Scientist: The target is the transcriptional activator HlyU: MSFLKRLFGGGSSEAPAAKTTASDPVDYKGFSIQATPFQEGGQYQTCGVIRKEIGGETKEYRFIRADRFTSVDDATDITLRKAKQLVDEQGERLFQ

The starting nanobody is: DVQLVESGGGLVQAGGSLRLSCAASGFISEQDLIYWGRQAPGKGREWVSGIFVTISASAYASSVKGRFTISRDNAKNTLYLQMNNLKPEDTALYYCAKVVIQSTWVETYWGQGTQVTVSS

Computed backbone of the complex, before any changes:
């Protein structure tokens, strides 16, 4: 029996990893934003990425928040709203 | 293939401090999210703290904010959790985890954990 099975209780698969669907990328003011929530302890952590092509390079800004939700859809919605707020407030300064 | 090895757990009196370490074999990219979780006996897993290394963005569960500090040493590929003012309710198996973001899904890998026991 694998250690991960014992650690996380019965019903866990033998795989050492879990998967959560990332949102489709959303275009916002020339940025591409994506929610990337992950599951821990029966809830979904608010987590996302903001990308933009600048000078032939893809720049990325990643963020995480303490907010957690029982619904992946709620975590996704909040993450996308926060990403739009970050773009509005900082724009390309996110990549400094 | 990712391995995460936690260390630094042990028995400590309430009010005391411990520093946990999470060593990653293979690779931790600067774009990865690494976090600490914990599981008390007979309870579900609880997220404790996480960090994105590239931007120094971090977050804490409300139960540990102000007492625990997450940090990373890039040269050593090691994540730390400094735990101060420990309480008996902090007793748990502490594990680190790596979150890998793919184009359409997010994968999470967990370490085996290190036991922290806080005596009253």
């Amino acid at each position: 029996m694998s250690f991960l099975k014992r650690l996380f209780g019965g019903g866990s698969s033998e795989a050492p990893a879990a998967k959560t669907t990332a949102s489709d990328p959303v275009d916002y003011k020339g940025f591409s934003i994506q929610a990337t929530p992950f599951q821990e302890g029966g809830q979904y952590q608010t987590c996302g990425v903001i990308r933009k092509e600048i000078g032939g390079e893809t720049k990325e800004y990643r963020f995480i928040r303490a907010d957690r939700f029982t619904s992946v859809d709620d975590a996704t919605d909040i993450t996308l709203r926060k990403a739009k707020q970050l773009v509005d407030e900082q724009g390309e300064r996110l990549f400094q | 293939d990712v391995q995460l090895v936690e260390s630094g757990g042990g028995l400590v009196q309430a009010g005391g401090s411990l520093r946990l370490s999470c060593a990653a074999s293979g690779f931790i990219s600067e774009q990865d999210l690494i976090y600490w979780g914990r599981q008390a006996p007979g309870k579900g897993r609880e997220w404790v703290s996480g960090i994105f290394v590239t931007i120094s963005a971090s977050a804490y569960a409300s139960s540990v904010k102000g007492r625990f500090t997450i940090s990373r040493d890039n040269a050593k590929n090691t994540l730390y959790l400094q735990m101060n003012n420990l309480k008996p309710e902090d007793t748990a198996l502490y594990y680190c985890a790596k979150v890998v973001i793919q184009s359409t899904w997010v994968e999470t890998y967990w370490g085996q954990g290190t036991q922290v026991t806080v005596s009253s």

All structures and binding changes here are computed predictions, unconfirmed by measurement.

The first mutant has Q31S in the binder's CDR1 and I55N in CDR2. Both original residues touch target R62, and I55 also meets target Y61. How's binding affected?

Colleague: It isn't really, by prediction, so we keep the starting design. S31 has no stable contact and N55 only grazes target R62, suggesting that the lost packing contributes little.

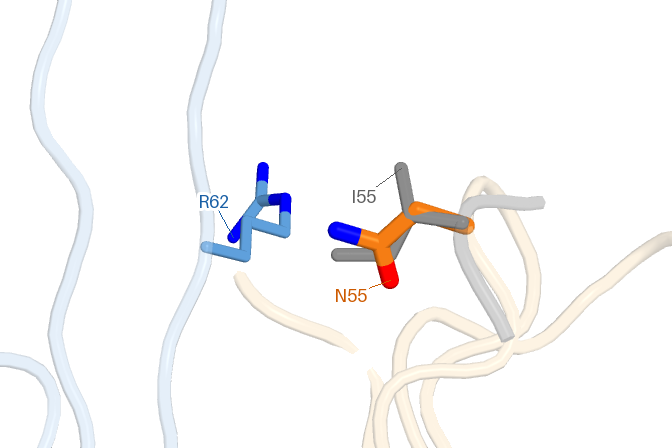
I55N beside target R62, with the old binder overlaid on the new pose, the old side chain gray, the new orange and target residues blue. These views use one predicted model apiece and draw its polar contacts as dashes; the text counts only contacts that most of the models share.

Scientist: Binder A57, in CDR2, just brushes target R62 and I64. Is A57N likely to reinforce the interaction?

Colleague: Yes, it is predicted to, and the swap stays. N57 lies against target F63 and hydrogen-bonds to the target's I64 backbone. A compact, neutral amide probably suits this strand's exposed polar groups.

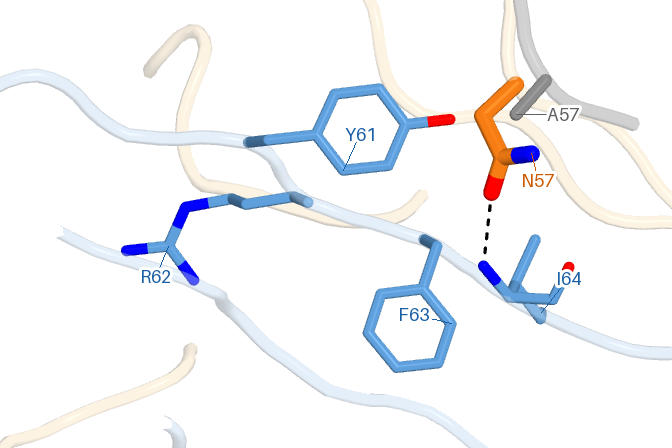
A57N with target Y61, R62, F63 and I64.

Scientist: Binder A59 contacts target I64, R65 and A66, while T108 in CDR3 pairs backbones with target A18. Can you tell me whether A59V with T108I improves or worsens binding?

Colleague: It worsens predicted binding. V59 keeps only target I64, and I108 trades the backbone bond for contact with target F38. Binder R45 also loses its salt bridge to target E40. The added hydrophobic bulk apparently cannot repay these losses.

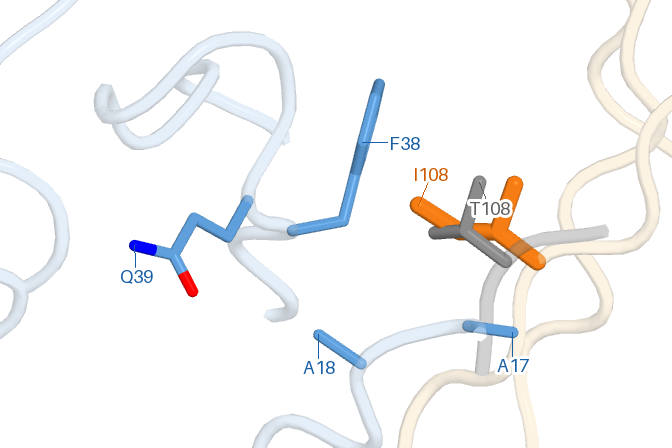
T108I with target A17, A18, F38 and Q39.

Scientist: Binder F52 sits against target C47 and R62 through I64. Binder V106 touches target T36 and pairs backbones with target T20. How do F52W and V106F affect binding?

Colleague: Negatively, in the model. Yet W52 adds a hydrogen bond to the target's F63 backbone, and F106 adds packing against target T20, A22 and F38. The contacts don't explain the decline.

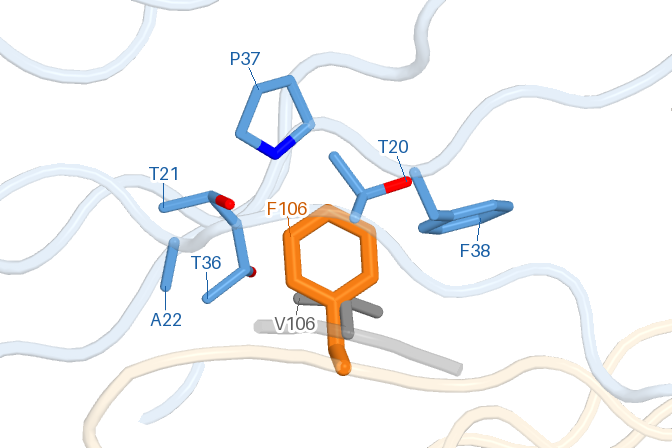
V106F with target T20 to A22 and T36 to F38.

Scientist: Is F52G, removing the ring from that patch around target C47, likely to reinforce the interaction?

Colleague: No, it is predicted to leave it as is, and F52 stays. Glycine makes no lasting contact, but binder L33 now reaches target R62, which may compensate.

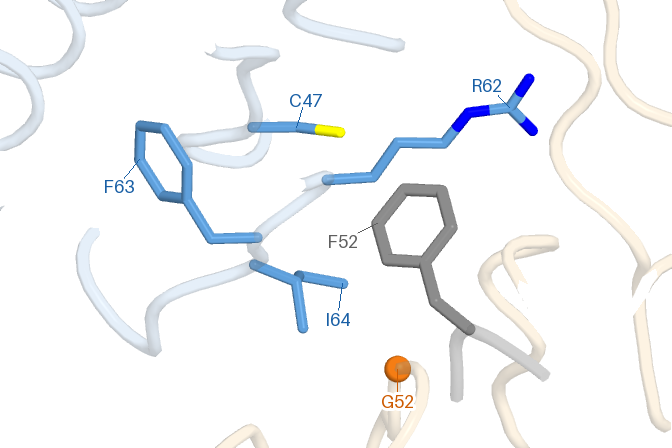
F52G with target C47, R62, F63 and I64.

Scientist: Binder Y35 and V99 both rest on target F38, and Y35 hydrogen-bonds to target E40. Does Y35K with V99L improve or worsen binding?

Colleague: It greatly worsens the prediction, and the binder cannot be placed reliably. Losing the tyrosine's ring and hydroxyl, or crowding target F38 with leucine, could be responsible.

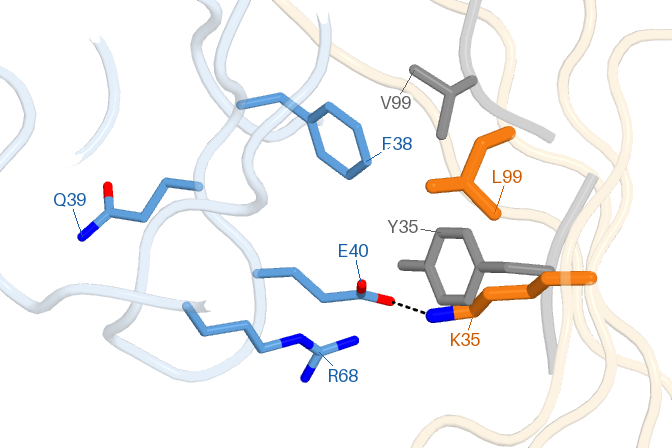
Y35K and V99L with target F38, Q39, E40 and R68.

Scientist: In CDR1, E30 has no stable target contact and Q31 leans on target R62. How's binding affected by E30S with Q31S?

Colleague: Positively, by prediction, and both join the best design so far. S31 still touches target R62 and S30 remains unengaged, so contacts offer no explanation. Removing a negative charge might help, but that swap isn't tested alone.

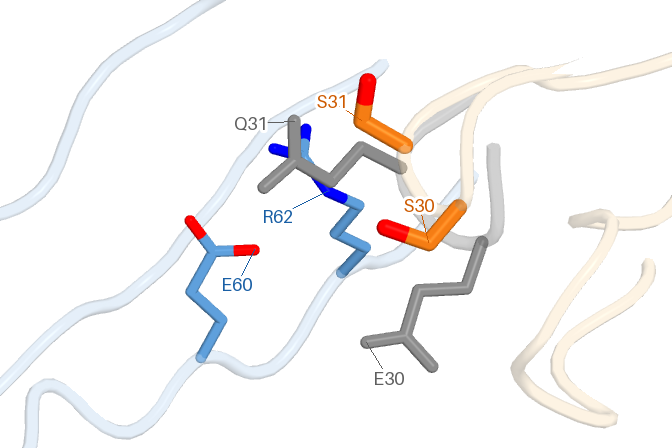
E30S and Q31S with target E60 and R62.

Scientist: Binder G50 and S58 each skim target I64. Are G50V and S58K likely to reinforce the interaction?

Colleague: No, they are expected to undermine it severely. V50 meets target I64, while K58 finds no steady partner. Binder L33 loses target I64, binder W47 loses target R68, and the salt bridge to target E40 breaks. Valine may crowd its neighbours, though lysine could also contribute.

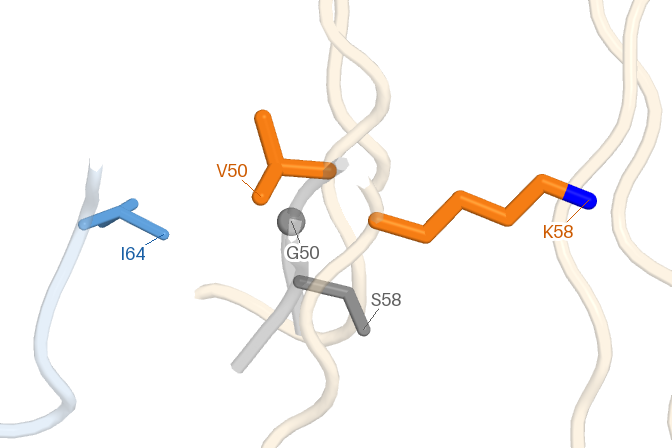
G50V and S58K with target I64.

Scientist: In CDR3, the S103 backbone bonds to target Q34, and T104 pairs backbones with target A22. Do S103G and T104D improve or worsen binding?

Colleague: They worsen it sharply in the model. D104 keeps its bond, but G103 only grazes target A22 and Q34. Binder N57, by now bonded to target Y61 and the R62 backbone, switches to the target's I64 backbone. Glycine may loosen the loop, or the new charge may fit poorly.

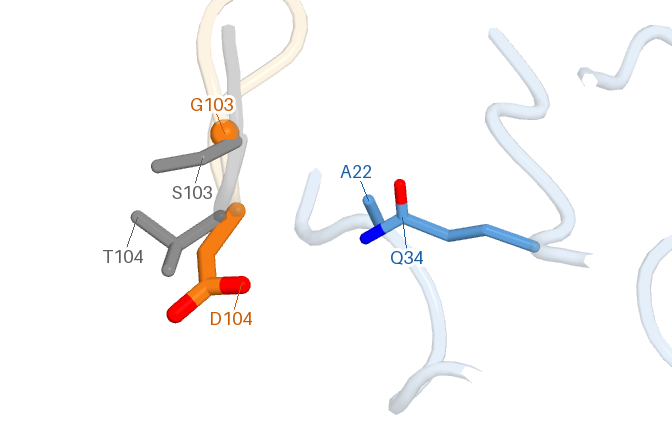
S103G and T104D with target A22 and Q34.

Scientist: So binder N57 holds target Y61 and R62, and binder V106 holds target T20 and T36. What do N57S and V106F do to binding?

Colleague: The predicted effect is strongly negative, with no dependable pose to inspect. Serine may be too short for asparagine's bonds. V106F has now appeared in two losing pairs, which casts suspicion on its bulk.

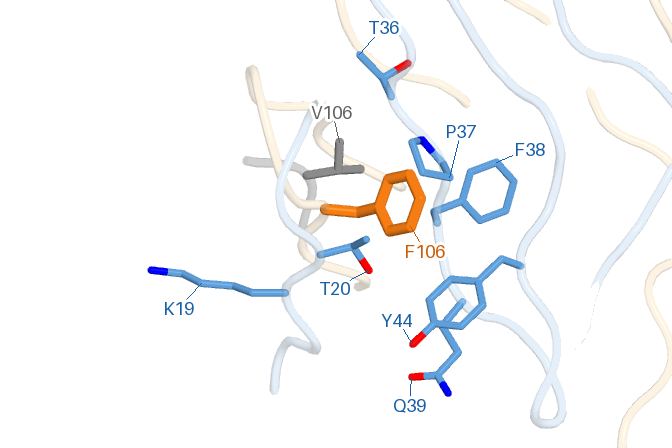
V106F overlaid on the earlier design's pose, with target residues including T20, T36 and F38.

Scientist: Is N57D alone, replacing the amide that bonds to target Y61 and R62, likely to reinforce the interaction?

Colleague: No, the model has it undermined. D57 touches target F63, bonds to the target's I64 backbone and forms a salt bridge with target R65. Aspartate's side chain cannot donate hydrogen bonds as asparagine's does, which may outweigh the new charge pair.

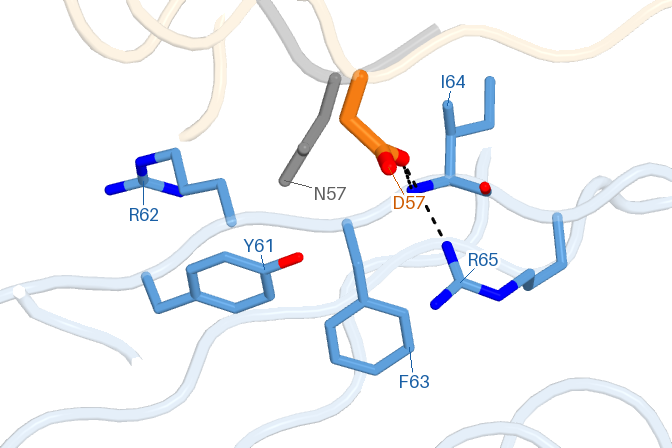
N57D with target Y61 through R65.

Scientist: Binder I55 rests on target R62, and W105 in CDR3 on target K19. Does I55N with W105T improve or worsen binding?

Colleague: It improves predicted binding, and both swaps carry forward. N55 hydrogen-bonds to the target's R62 backbone, T105 lightly brushes target T20 and A22, and binder V106 gains target F38. The amide may secure the strand while the smaller threonine lets CDR3 settle, but their contributions can't be separated.

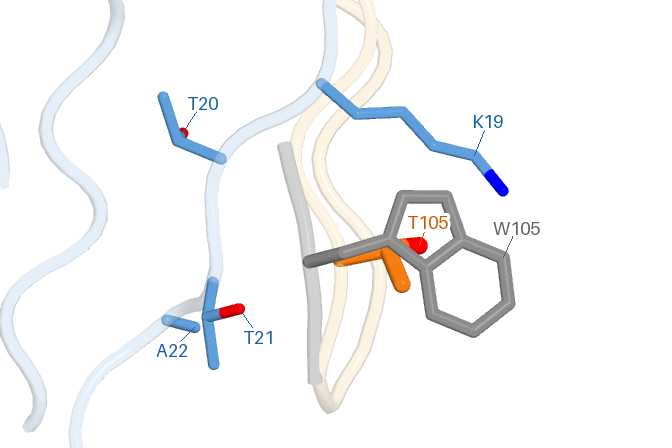
W105T with target K19, T20, T21 and A22.

Scientist: Binder Q102 scarcely reaches target A22. How's binding affected by Q102T?

Colleague: Hardly at all in the prediction, so Q102 stays. Threonine makes the same glancing contact, suggesting that neither side chain does much at the interface.

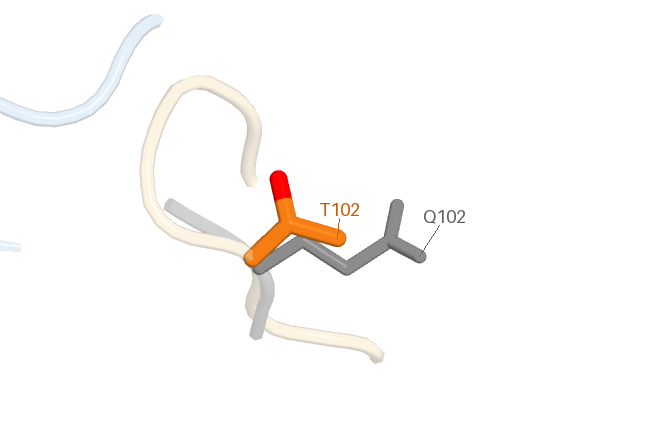
Q102T, with no target residue near enough to draw.

Scientist: Binder F52 covers the patch around target C47, and binder V106 engages target T20, T36 and F38. Are F52S and V106S likely to reinforce the interaction?

Colleague: No, it is predicted to be much weaker, and the binder shifts. S52 bonds to the target's R62 backbone, while S106 leaves target T36 and F38 and bonds to the target's A18 backbone. Since F52G is tolerated, losing valine's hydrophobic fit seems the likelier cause.

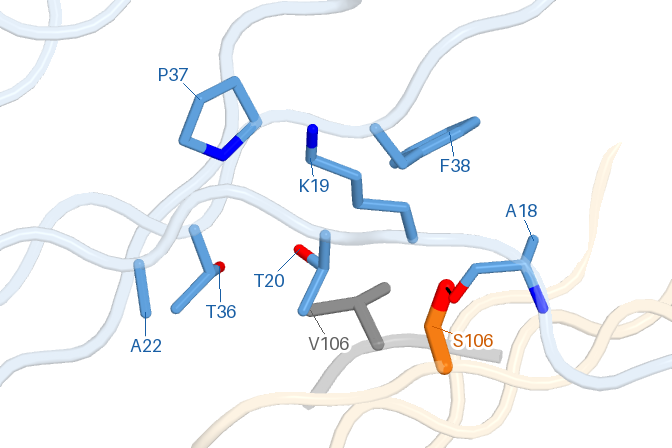
V106S with target residues including A18, T20, T36 and F38.

Scientist: Binder N57 bonds to target Y61 and R62 and touches target F63, with binder V106 placed as before. Do N57W and V106T improve or worsen binding?

Colleague: They worsen computed binding greatly. W57 lies against target Y61, F63 and I64 without the hydrogen bonds. T106 keeps target T20 and T36 but exchanges target F38 for a bond to the target's P37 backbone. Either loss could matter.

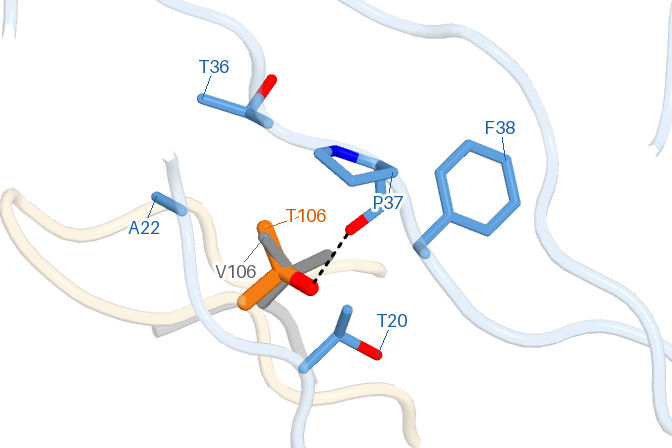
V106T with target T20, A22, T36, P37 and F38.

Scientist: I34 in CDR1 makes no lasting target contact. Is I34L likely to reinforce the interaction?

Colleague: Yes, according to the model, and it joins the best design so far. Leucine has no stable contact either, but binder Q3 now meets target S13, and binder T54 meets target R62. The effect is probably indirect, through the nanobody's own packing.

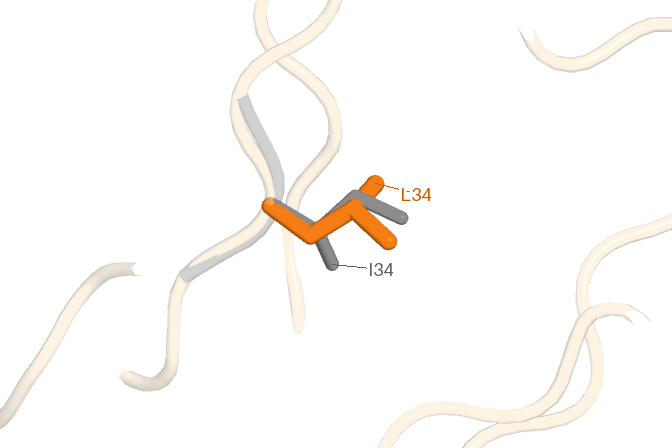
I34L, with no target residue close enough to show.

Scientist: With L34 in place, binder F52 covers the same patch and binder V106 engages target T20, A22 and T36. How do F52S and V106S affect binding here?

Colleague: Very negatively again, by prediction. The binder moves, S106 pairs backbones with target A18 instead of T20, and binder N57 loses its bond to target Y61. Valine may help keep CDR3 aligned with the target strand.

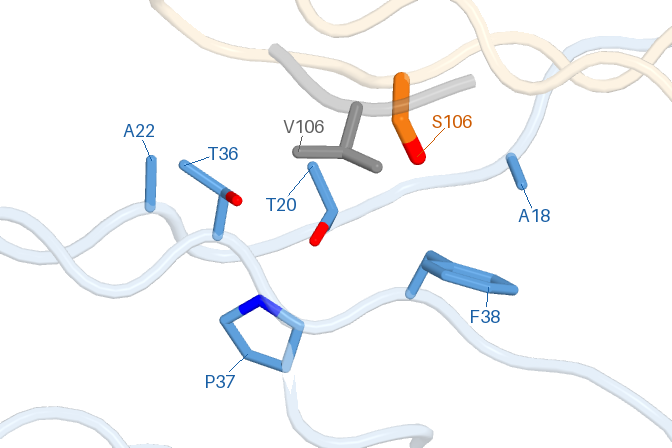
V106S with target A18, T20, A22 and T36 to F38.

Scientist: Binder F52 touches target C47 and R62 through I64, and binder T54 touches target R62. Does F52W with T54S improve or worsen binding?

Colleague: It improves modelled binding, and both are kept. W52 preserves the packing and bonds to the target's F63 backbone, while S54 only skims target R62. Tryptophan's ring NH plausibly helps, which would implicate V106F in the earlier F52W pair, but T54S may share the credit.

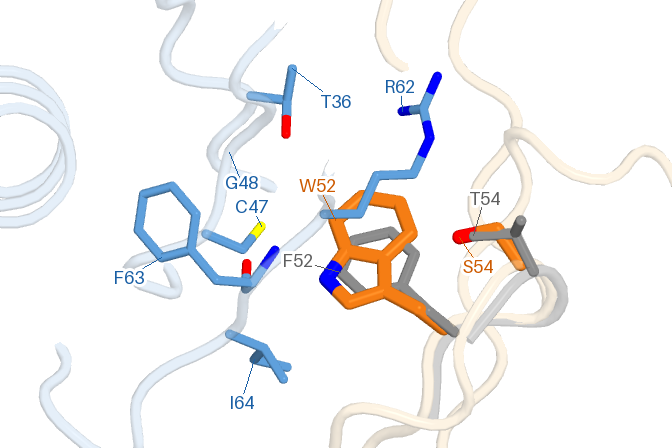
F52W and T54S with target T36, C47, G48 and R62 to I64.

Scientist: Binder N57 still bonds to target Y61 and the R62 backbone. Is N57Y likely to reinforce the interaction?

Colleague: No, it is predicted to undermine it badly. Y57 rests against target Y61, F63 and I64, but the hydrogen bonds disappear. Aromatic packing seems a poor substitute for the amide here.

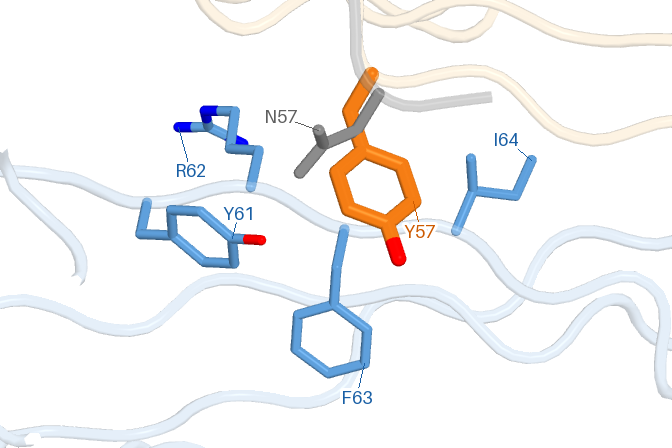
N57Y with target Y61, R62, F63 and I64.

Scientist: Which design comes out best overall?

Colleague: The one carrying E30S, Q31S, I34L, F52W, T54S, I55N, A57N and W105T. It is predicted to bind far better than the start, with a confidently modelled interface.

Its sequence is: DVQLVESGGGLVQAGGSLRLSCAASGFISSSDLLYWGRQAPGKGREWVSGIWVSNSNSAYASSVKGRFTISRDNAKNTLYLQMNNLKPEDTALYYCAKVVIQSTTVETYWGQGTQVTVSS

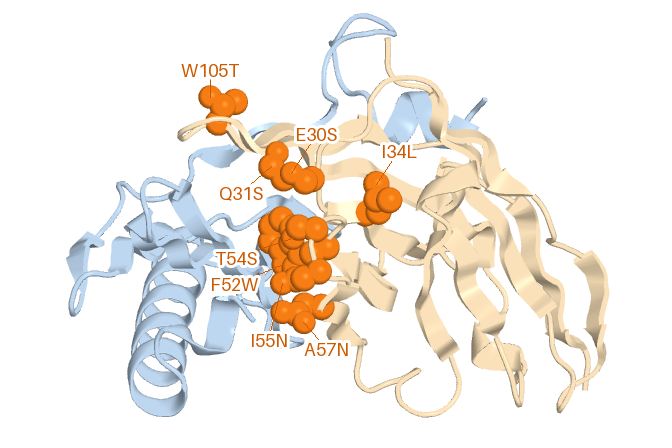
The final complex, with the target pale blue, the binder pale orange and side chains that differ from the start as orange spheres.

Scientist: What does this target want from a binder?

Colleague: Along the target strand from Y61 to I64, the predictions favor neutral hydrogen-bonding side chains in CDR2. Asparagine at binder position 57 is the clearest case, beating alanine, aspartate and tyrosine in single swaps. Binder N55 and W52 fit that pattern, though each arrives with another swap, and a ring at 52 appears dispensable.

They also favor a CDR3 whose backbone at 104, 106 and 108 pairs with the target stretch from A17 to A22, with a compact hydrophobic valine at 106 against target T36 and F38. Binder L33, Y35, W47 and V99 supply nonpolar surface for target F38, while binder Y35, R45, Y95 and W110 offer hydrogen bonds or positive charge to target E40. Several of those positions are never varied.

The predictions argue against acidic or aromatic residues at binder position 57. Less certainly, since the swaps come in pairs, they discourage bulky or polar residues at 106, larger ones at 50, 58 and 59, and disturbing 35, 99, 103, 104 or 108. Extra contact alone is no assurance of better predicted binding.